The target is a bacterial DUF458 domain-containing protein, possibly one domain of a longer chain. The site considered here is a stretch of β-strands, bordered by loops and the edge of a helix, that mixes nonpolar side chains with polar and charged ones.

Target sequence: MGRDAQFHSWSKGTLTLERVFEEVVAYVRADPSYSYEIIVGSDSASSNPVPLVTAVTVRRVGNGAVHFWVVSEKKVFRTLRDRIYEEAMQSITLAQELRSGLRERLGEEALWDQQIQVHIDVGENGPTRDLIDQVVGMVRGFGFEAVIKPASFGASQVADRHT

The binder is a 125-residue nanobody, with starting sequence: QVQLQESGGGLVQAGGSLRLSCAASGRTFSIQAMGWFRKAPGKEREFVAAINLSFGETYYADSVKGRFAFSRDNAKNTVYLQMNSLKPEDTAVYYCVARNFWLPVPWDEEFVKYWGQGTQVTVSS

This is the structural model for those sequences.
Amino acid sequence: MGRDAQFHSWSKGTLTLERVFEEVVAYVRADPSYSYEIIVGSDSASSNPVPLVTAVTVRRVGNGAVHFWVVSEKKVFRTLRDRIYEEAMQSITLAQELRSGLRERLGEEALWDQQIQVHIDVGENGPTRDLIDQVVGMVRGFGFEAVIKPASFGASQVADRHT
Amino acid sequence: QVQLQESGGGLVQAGGSLRLSCAASGRTFSIQAMGWFRKAPGKEREFVAAINLSFGETYYADSVKGRFAFSRDNAKNTVYLQMNSLKPEDTAVYYCVARNFWLPVPWDEEFVKYWGQGTQVTVSS
Repeated sequence: MGRDAQFHSWSKGTLTLERVFEEVVAYVRADPSYSYEIIVGSDSASSNPVPLVTAVTVRRVGNGAVHFWVVSEKKVFRTLRDRIYEEAMQSITLAQELRSGLRERLGEEALWDQQIQVHIDVGENGPTRDLIDQVVGMVRGFGFEAVIKPASFGASQVADRHT
Repeated sequence: QVQLQESGGGLVQAGGSLRLSCAASGRTFSIQAMGWFRKAPGKEREFVAAINLSFGETYYADSVKGRFAFSRDNAKNTVYLQMNSLKPEDTAVYYCVARNFWLPVPWDEEFVKYWGQGTQVTVSS
């Protein structure tokens, strides 16, 4: 994935990576009173060959978010493990680019590089649970906070606790 | 495998309201987003609305924005579509959909993993 990758957004259409950086900076600066979370993650459709989708989400804690994503060429994965590792690497690569681009625009001491989370398509339930330690270790090794996906239903604490 | 079961369709006069429900069963831990498509006579299936279950964000087609509202009951593995200010052009078979894909990308049919059987909504003038 290079700097020429074509990103997409709900409100702004098609963007270069440089434009994504500018939009993120503008979003944060429009209301600096919010706490912001920056989340990078990858996922894939169920087809095979399958494209990977890698996304940046900038969340105003308690008040909405913006999203930017890129879709890869379709690939064939022989195992779930290979797919999860490739997804993690796509996310790490984009997170590194984002950290660099935001540092350039917001300065070295900005808290943004300390708040970039990489969300990993592994969880305690289902076929990926044995990969958790390996993939979390990889993400942390590149200097990012690693977040595994929660259960979407059934977890009494996570799913039922709305504000 | 995941099974999706719709309910709440029916006949309603223009300007009225209906609430559709979709209950998910089976391996629901794998579901990251749920939504609705619809098929009107003589038209292609189209995206209506979706919710990202991890972030709770909702997305709507322009034709329904402001009139339809998504909600969920995670304890029951169920999502709801509250449809208000219904118009005759909302007449369609509504399909509950789900995907393993948590990312907030557009809902092309290519990204849909599970389809419900559909429920008829008819809006009379």

Residues are numbered sequentially along each chain, not by an antibody scheme. Nothing here is measured: every structure and every effect on binding is a prediction. Each variant is built on the running best and compared with it. At first that is the starting design, which the model cannot place on the target with confidence.

Note on E57Q+L103R: predicted binding goes down. The replacements remove a negative charge from CDR2 and put a positive one in place of a CDR3 leucine. Neither parent nor variant docks convincingly, so contacts cannot explain the drop.

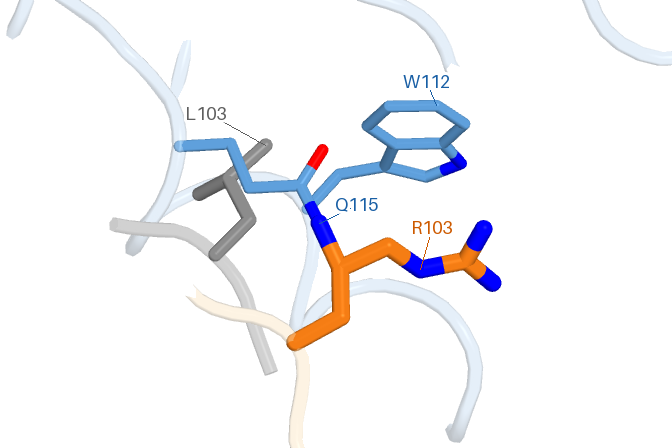
L103R near target W112 and Q115, with the old binder laid onto the new pose and the old side chain in gray, the new one in orange and target residues in blue. These views use one predicted model apiece and draw its polar contacts as dashes; only those that persist from model to model count as bonds in the text.

Should the binder carry N100L, its affinity for the target is expected to fall. A small polar amide in CDR3 becomes a nonpolar side chain. The placement remains uncertain, leaving no structural reason to point to, and N100 stays.

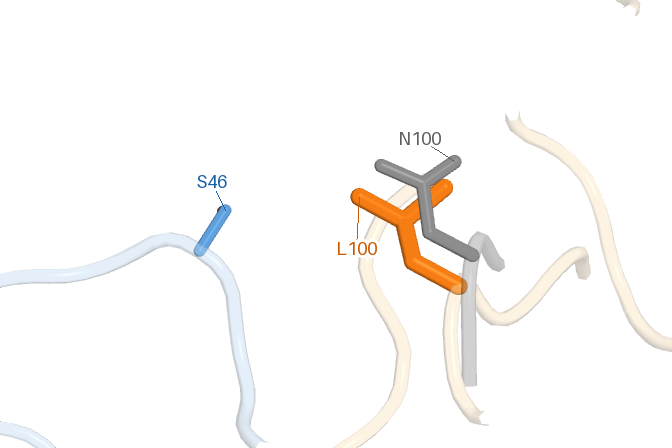
N100L beside target S46.

Applied to this binder, W107L is predicted to be roughly neutral for binding. This CDR3 position trades a large ring system for a smaller aliphatic group, and the binder still has no dependable position on the target. The starting design remains the running best.

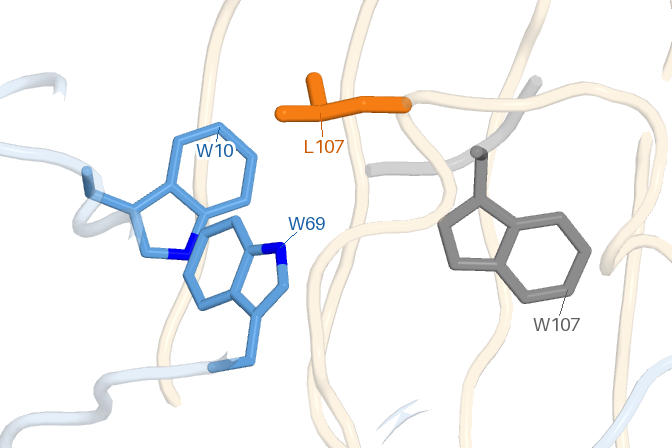
W107L with target W10 and W69.

The N52S+T58I variant probably binds more strongly. The model now settles on a pose, yet neither S52 nor I58, both in CDR2, makes a lasting contact with the target. The benefit may be indirect, perhaps through the shape of the loop, and cannot be assigned to either replacement. Both are carried forward in the new running best.

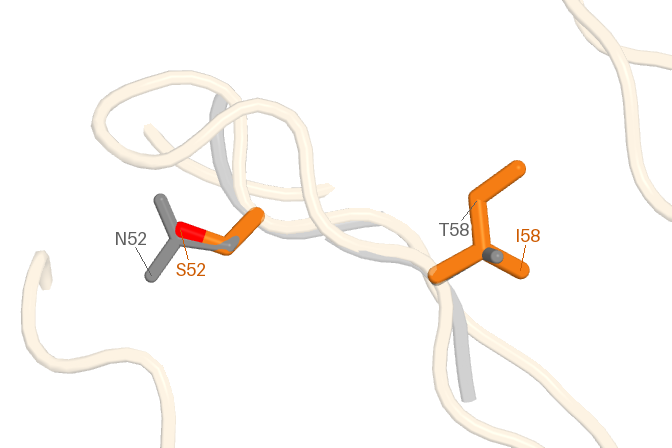
N52S+T58I, with no target residue close enough to be drawn.

Per the model, S54H+L103Y probably lowers affinity for the target. In the running best, binder S54 only grazes target S156, while binder L103 lies against target G41, S42, D43, V53 and A55. Both replacements add a ring, and the pose becomes unreliable. Tyrosine may be too bulky for the leucine's place on the strands, although the histidine could also be responsible.

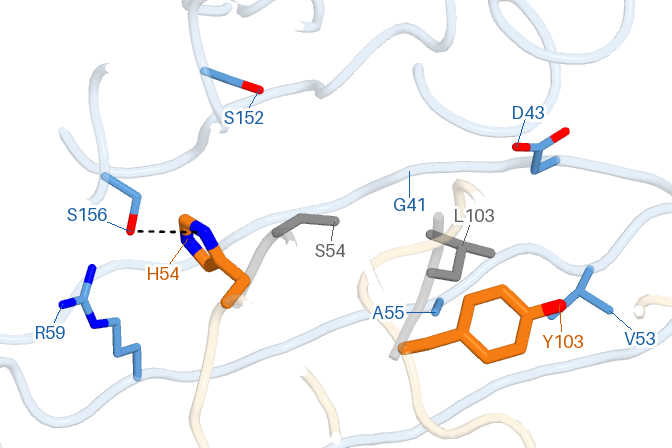
S54H+L103Y among target G41, D43, V53, A55, R59, S152 and S156.

Note on S30D+L53F+W107L: modelled binding goes up. Binder L107 rests on target V53 and W69, a suitably nonpolar patch, where the tryptophan had no consistent partner. Binder position 30 has none before or after, and position 53 gives up its contact with target F153. The binder also repositions: its F55 leaves target I39 for A65 and H67, its F101 leaves target S44 and gains G41, and its Y59 loses a hydrogen bond to target H67.

The new leucine contacts are an appealing explanation, but W107L alone was neutral in the starting design and is not isolated here. All three replacements enter the running best.

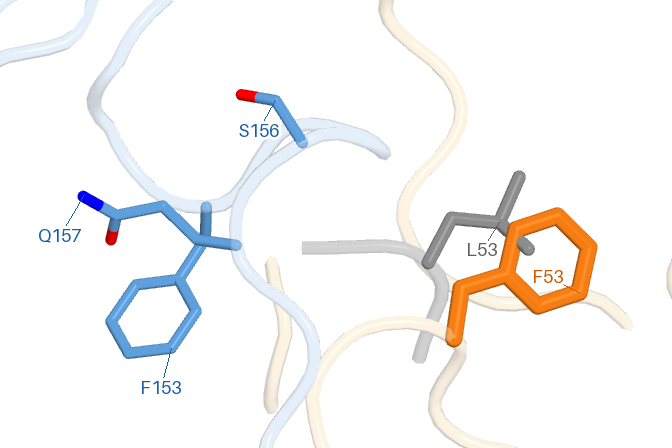
L53F with target F153, S156 and Q157.

Should the binder carry F55N+Y59T, its predicted affinity will fall sharply. Binder F55 covers target T57, R59, A65 and H67, and binder Y59 leans on target W10. With both CDR2 rings replaced by small polar groups, the model can no longer place the binder reliably. The lost aromatic surface is a likely cause, though the share of each ring is unknown.

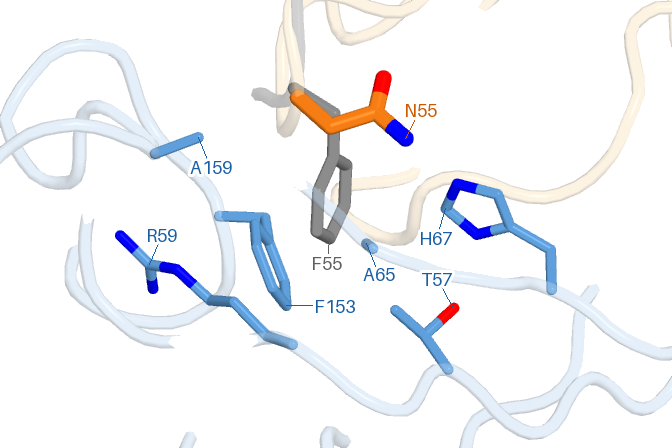
F55N, with the variant laid onto the earlier design's pose, near target T57, R59, A65 and H67.

Applied to this binder, Q32S+F111V is predicted to be detrimental to binding. Binder position 32 stays clear of the target with either side chain. Binder F111, however, spans target S44, A45, P51, L52, V53 and V71, and valine reaches only V53. Nearby, binder L107 loses target V53, and binder E110 loses target A45 and a backbone hydrogen bond with S46. This suggests that the ring fills a largely nonpolar hollow and steadies its CDR3 neighbors, although Q32S may contribute to the drop.

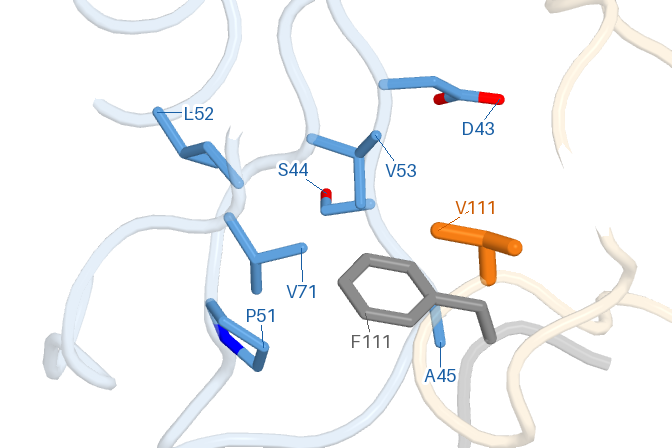
F111V with target S44, A45, P51, L52, V53 and V71.

The D30W+E57H+R99Y variant probably binds far less strongly. In the running best, binder E57 touches and hydrogen-bonds to target H67, binder R99 forms a salt bridge with target D43, and D30 has no regular partner. All three charges give way to rings, and the docking becomes uncertain. Tyrosine cannot supply the positive charge that suits D43, which is one plausible cause among several.

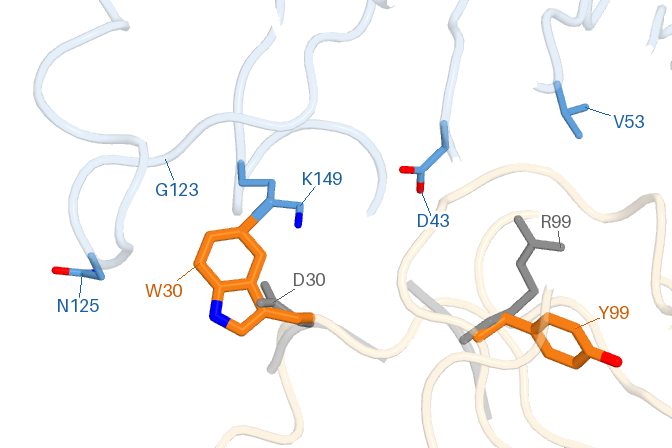
D30W+R99Y with target D43, V53, G123, N125 and K149.

Per the model, F55P+F111L probably lowers affinity by a wide margin. Both binder phenylalanines have broad footprints, F55 around target T57 and H67 and F111 around target P51 and V53, and without them no trustworthy pose emerges. Leucine stays nonpolar but lacks the flat ring, while proline also constrains the CDR2 backbone. Either could account for the result.

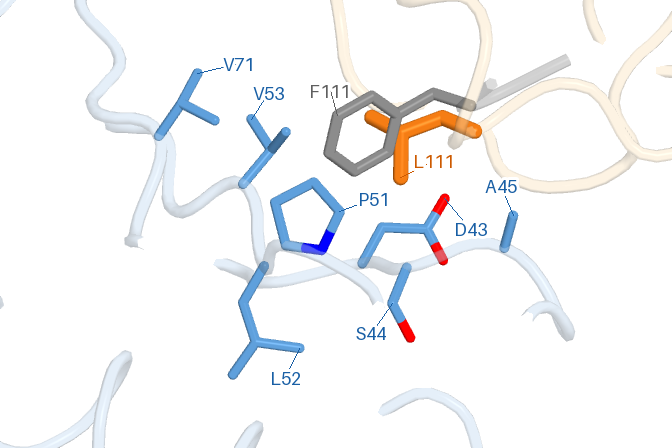
F111L with target S44, A45, P51, L52, V53 and V71.

Note on Q32F: predicted binding goes down steeply. In CDR1, the glutamine has no persistent target contact, whereas the phenylalanine meets target F153 and G154. Meanwhile, binder L107 slips off target V53. The ring may disturb how the rest of the binder sits, but these small contact changes do not explain so large a loss. An added contact does not guarantee a better design.

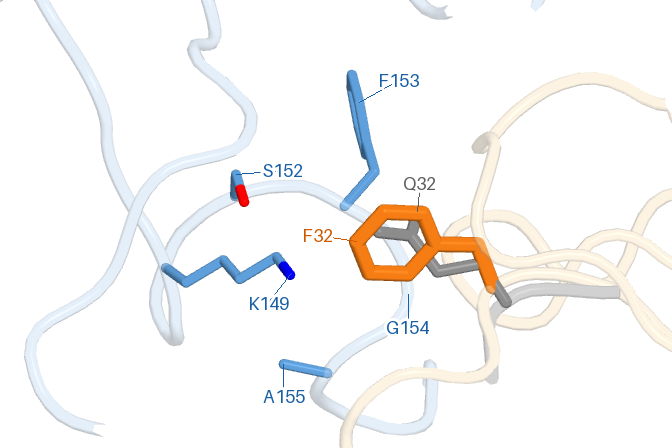
Q32F with target K149, S152, F153, G154 and A155.

Should the binder carry F55T+L107I, its affinity is expected to fall a long way. Threonine offers much less surface than F55 to the target patch around T57 and H67. Isoleucine matches leucine in size but branches closer to the backbone, which may alter the fit against target V53 and W69. The model loses confidence in the pose, as with the other F55 replacements, though each of those also came with a second change.

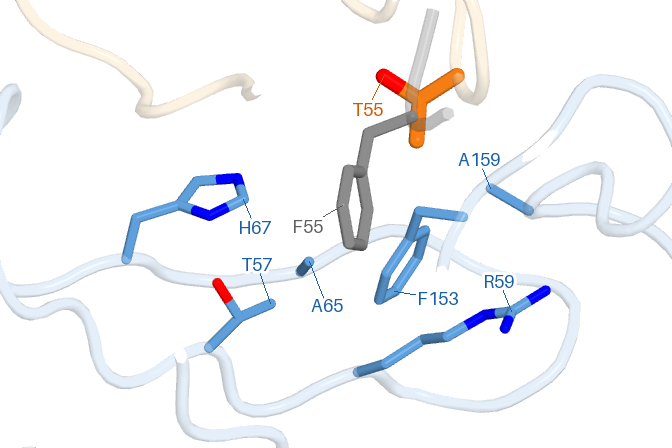
F55T, with the variant laid onto the earlier design's pose, near target T57, R59, A65 and H67.

Applied to this binder, D30Q+Y59F+R99Y is predicted to be strongly detrimental. Binder F59 keeps the contact with target W10, and position 30 remains unengaged. Binder Y99, however, loses the arginine's salt bridge to target D43 and finds nothing in its place. As the binder moves, its F55 loses target A65 and its F101 loses target G41 and S42. The missing charge pair is the leading suspect, since both variants containing R99Y fare much worse, but neither isolates it.

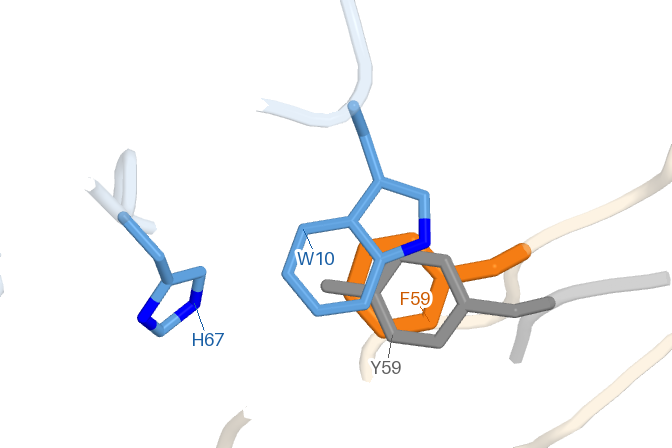
Y59F with target W10 and H67.

The S54W+N100R+L103D variant probably binds much less strongly. In the running best, binder S54 shares a backbone hydrogen bond with target A159, binder N100 brushes target D43 and D121, and binder L103 sits against target A55, H67 and W69. The variant has no credible placement. Arginine might seem to suit the two aspartates, but any gain could be outweighed by a charge on the leucine's largely nonpolar patch, or by a bulky tryptophan where the backbones meet.

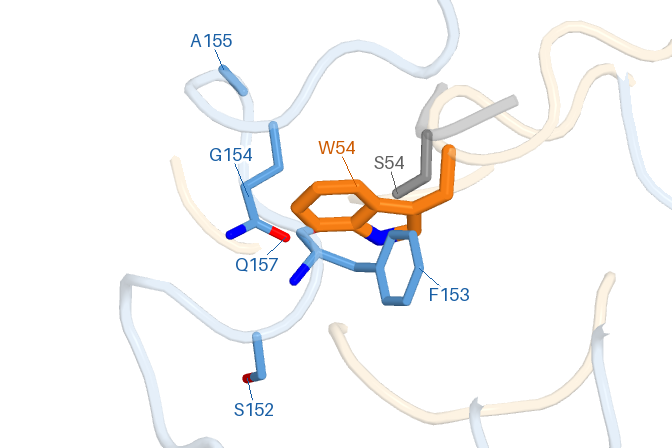
S54W, with the variant laid onto the earlier design's pose, near target S152, F153, G154, A155 and Q157.

Per the model, E57L probably lowers affinity for the target. Binder E57 lies against target H67 and hydrogen-bonds to it, while leucine, which cannot make that bond, touches target W10 instead. CDR3 rearranges too: binder L103 trades target H67 and W69 for D43 and V53, and binder F101 loses target A55. Because this replacement stands alone, it points directly to the value of the glutamate, whose hydrogen bond may help keep the binder aligned.

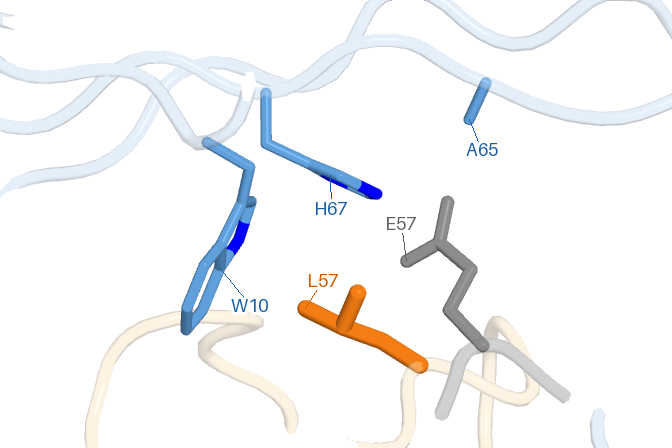
E57L with target W10, A65 and H67.

Note on W102T+E110K+F111D: modelled binding goes down drastically. Binder W102 lies over target I39, G41 and A55 and hydrogen-bonds to target T57. Binder E110 touches target A45 and P51, hydrogen-bonds with S46 and S47, and forms a salt bridge with K74. The variant shrinks the tryptophan, turns that charge attraction into a likely repulsion, and puts an acid where F111 filled a nonpolar hollow. Any of these could explain why it has no well-defined pose.

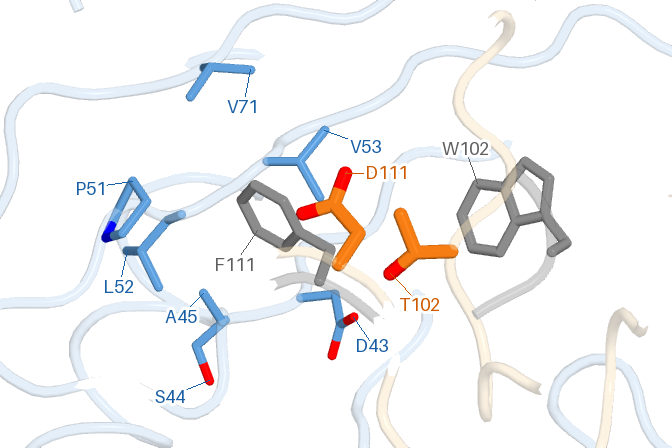
W102T+F111D, with the variant laid onto the earlier design's pose, near target D43, S44, A45, P51, L52, V53 and V71.

Should the binder carry F53L, its affinity for the target is predicted to rise. This restores the original CDR2 leucine. The phenylalanine has no stable target contact and the leucine only skims target S156, but neighboring binder F55 regains target I39. The smaller side chain may let the loop seat better. The result also suggests that the earlier gain from S30D+L53F+W107L came in spite of L53F. F53L is kept.

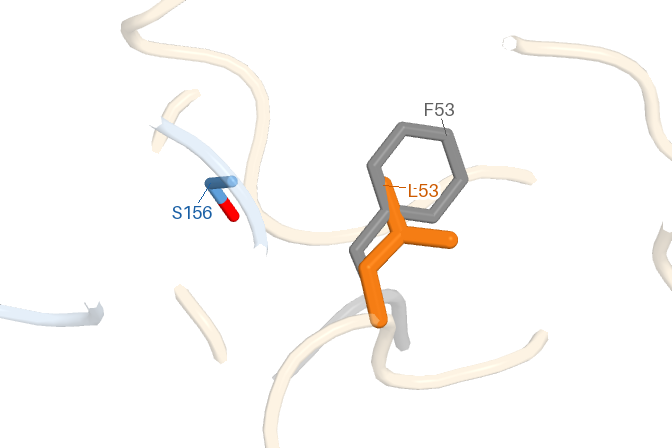
F53L beside target S156.

This variant is the overall best, and differs from the start by S30D+N52S+T58I+W107L. It is predicted to bind far better than the starting design, with moderate confidence in the interface. In its model, CDR1 also engages the target: binder D30 forms a salt bridge with target K149, and binder Q32 rests on target F153.

Final sequence: QVQLQESGGGLVQAGGSLRLSCAASGRTFDIQAMGWFRKAPGKEREFVAAISLSFGEIYYADSVKGRFAFSRDNAKNTVYLQMNSLKPEDTAVYYCVARNFWLPVPLDEEFVKYWGQGTQVTVSS

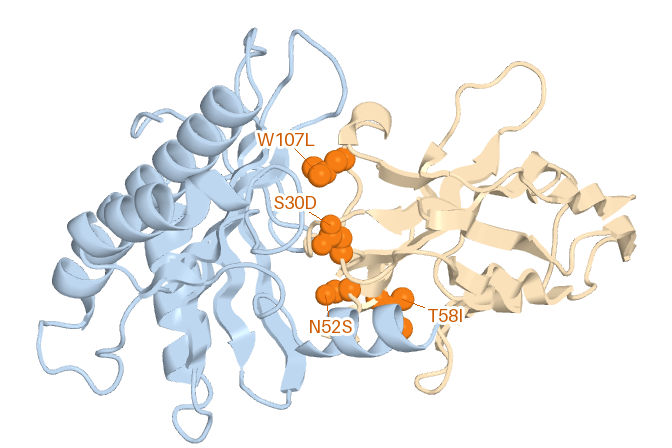
The whole final complex, with the target in pale blue, the binder in pale orange and the side chains that differ from the start as orange spheres.

For this target, the predictions favor a binder that covers the strands with aromatic and aliphatic side chains, mostly from CDR3. Binder F101 lies over target G41 to D43, V53 and A55, W102 covers target I39 and hydrogen-bonds to T57, and F111 fills the hollow around target P51, V53 and V71. Leucines at binder 103 and 107 meet target W69. From CDR2, F55 spreads from target I39 to H67, while Y59 joins framework F47 and CDR3 V105 against target W10.

Polar groups are favored where they have partners: binder E57 at target H67, E110 at target S46 and S47, and, more tentatively, D30 at target K149. R99 also looks worth keeping, although its salt bridge to target D43 is not among the final contacts. S52 and I58 are favored as a pair despite making no direct contact.

The predictions argue most directly against phenylalanine at binder 32 or 53 and leucine at 57. Less certainly, because these changes came in combinations, they discourage shrinking the rings at 55, 102 and 111, adding bulk at 54, or placing charges at 103 and 111, where the target offers mostly nonpolar surface.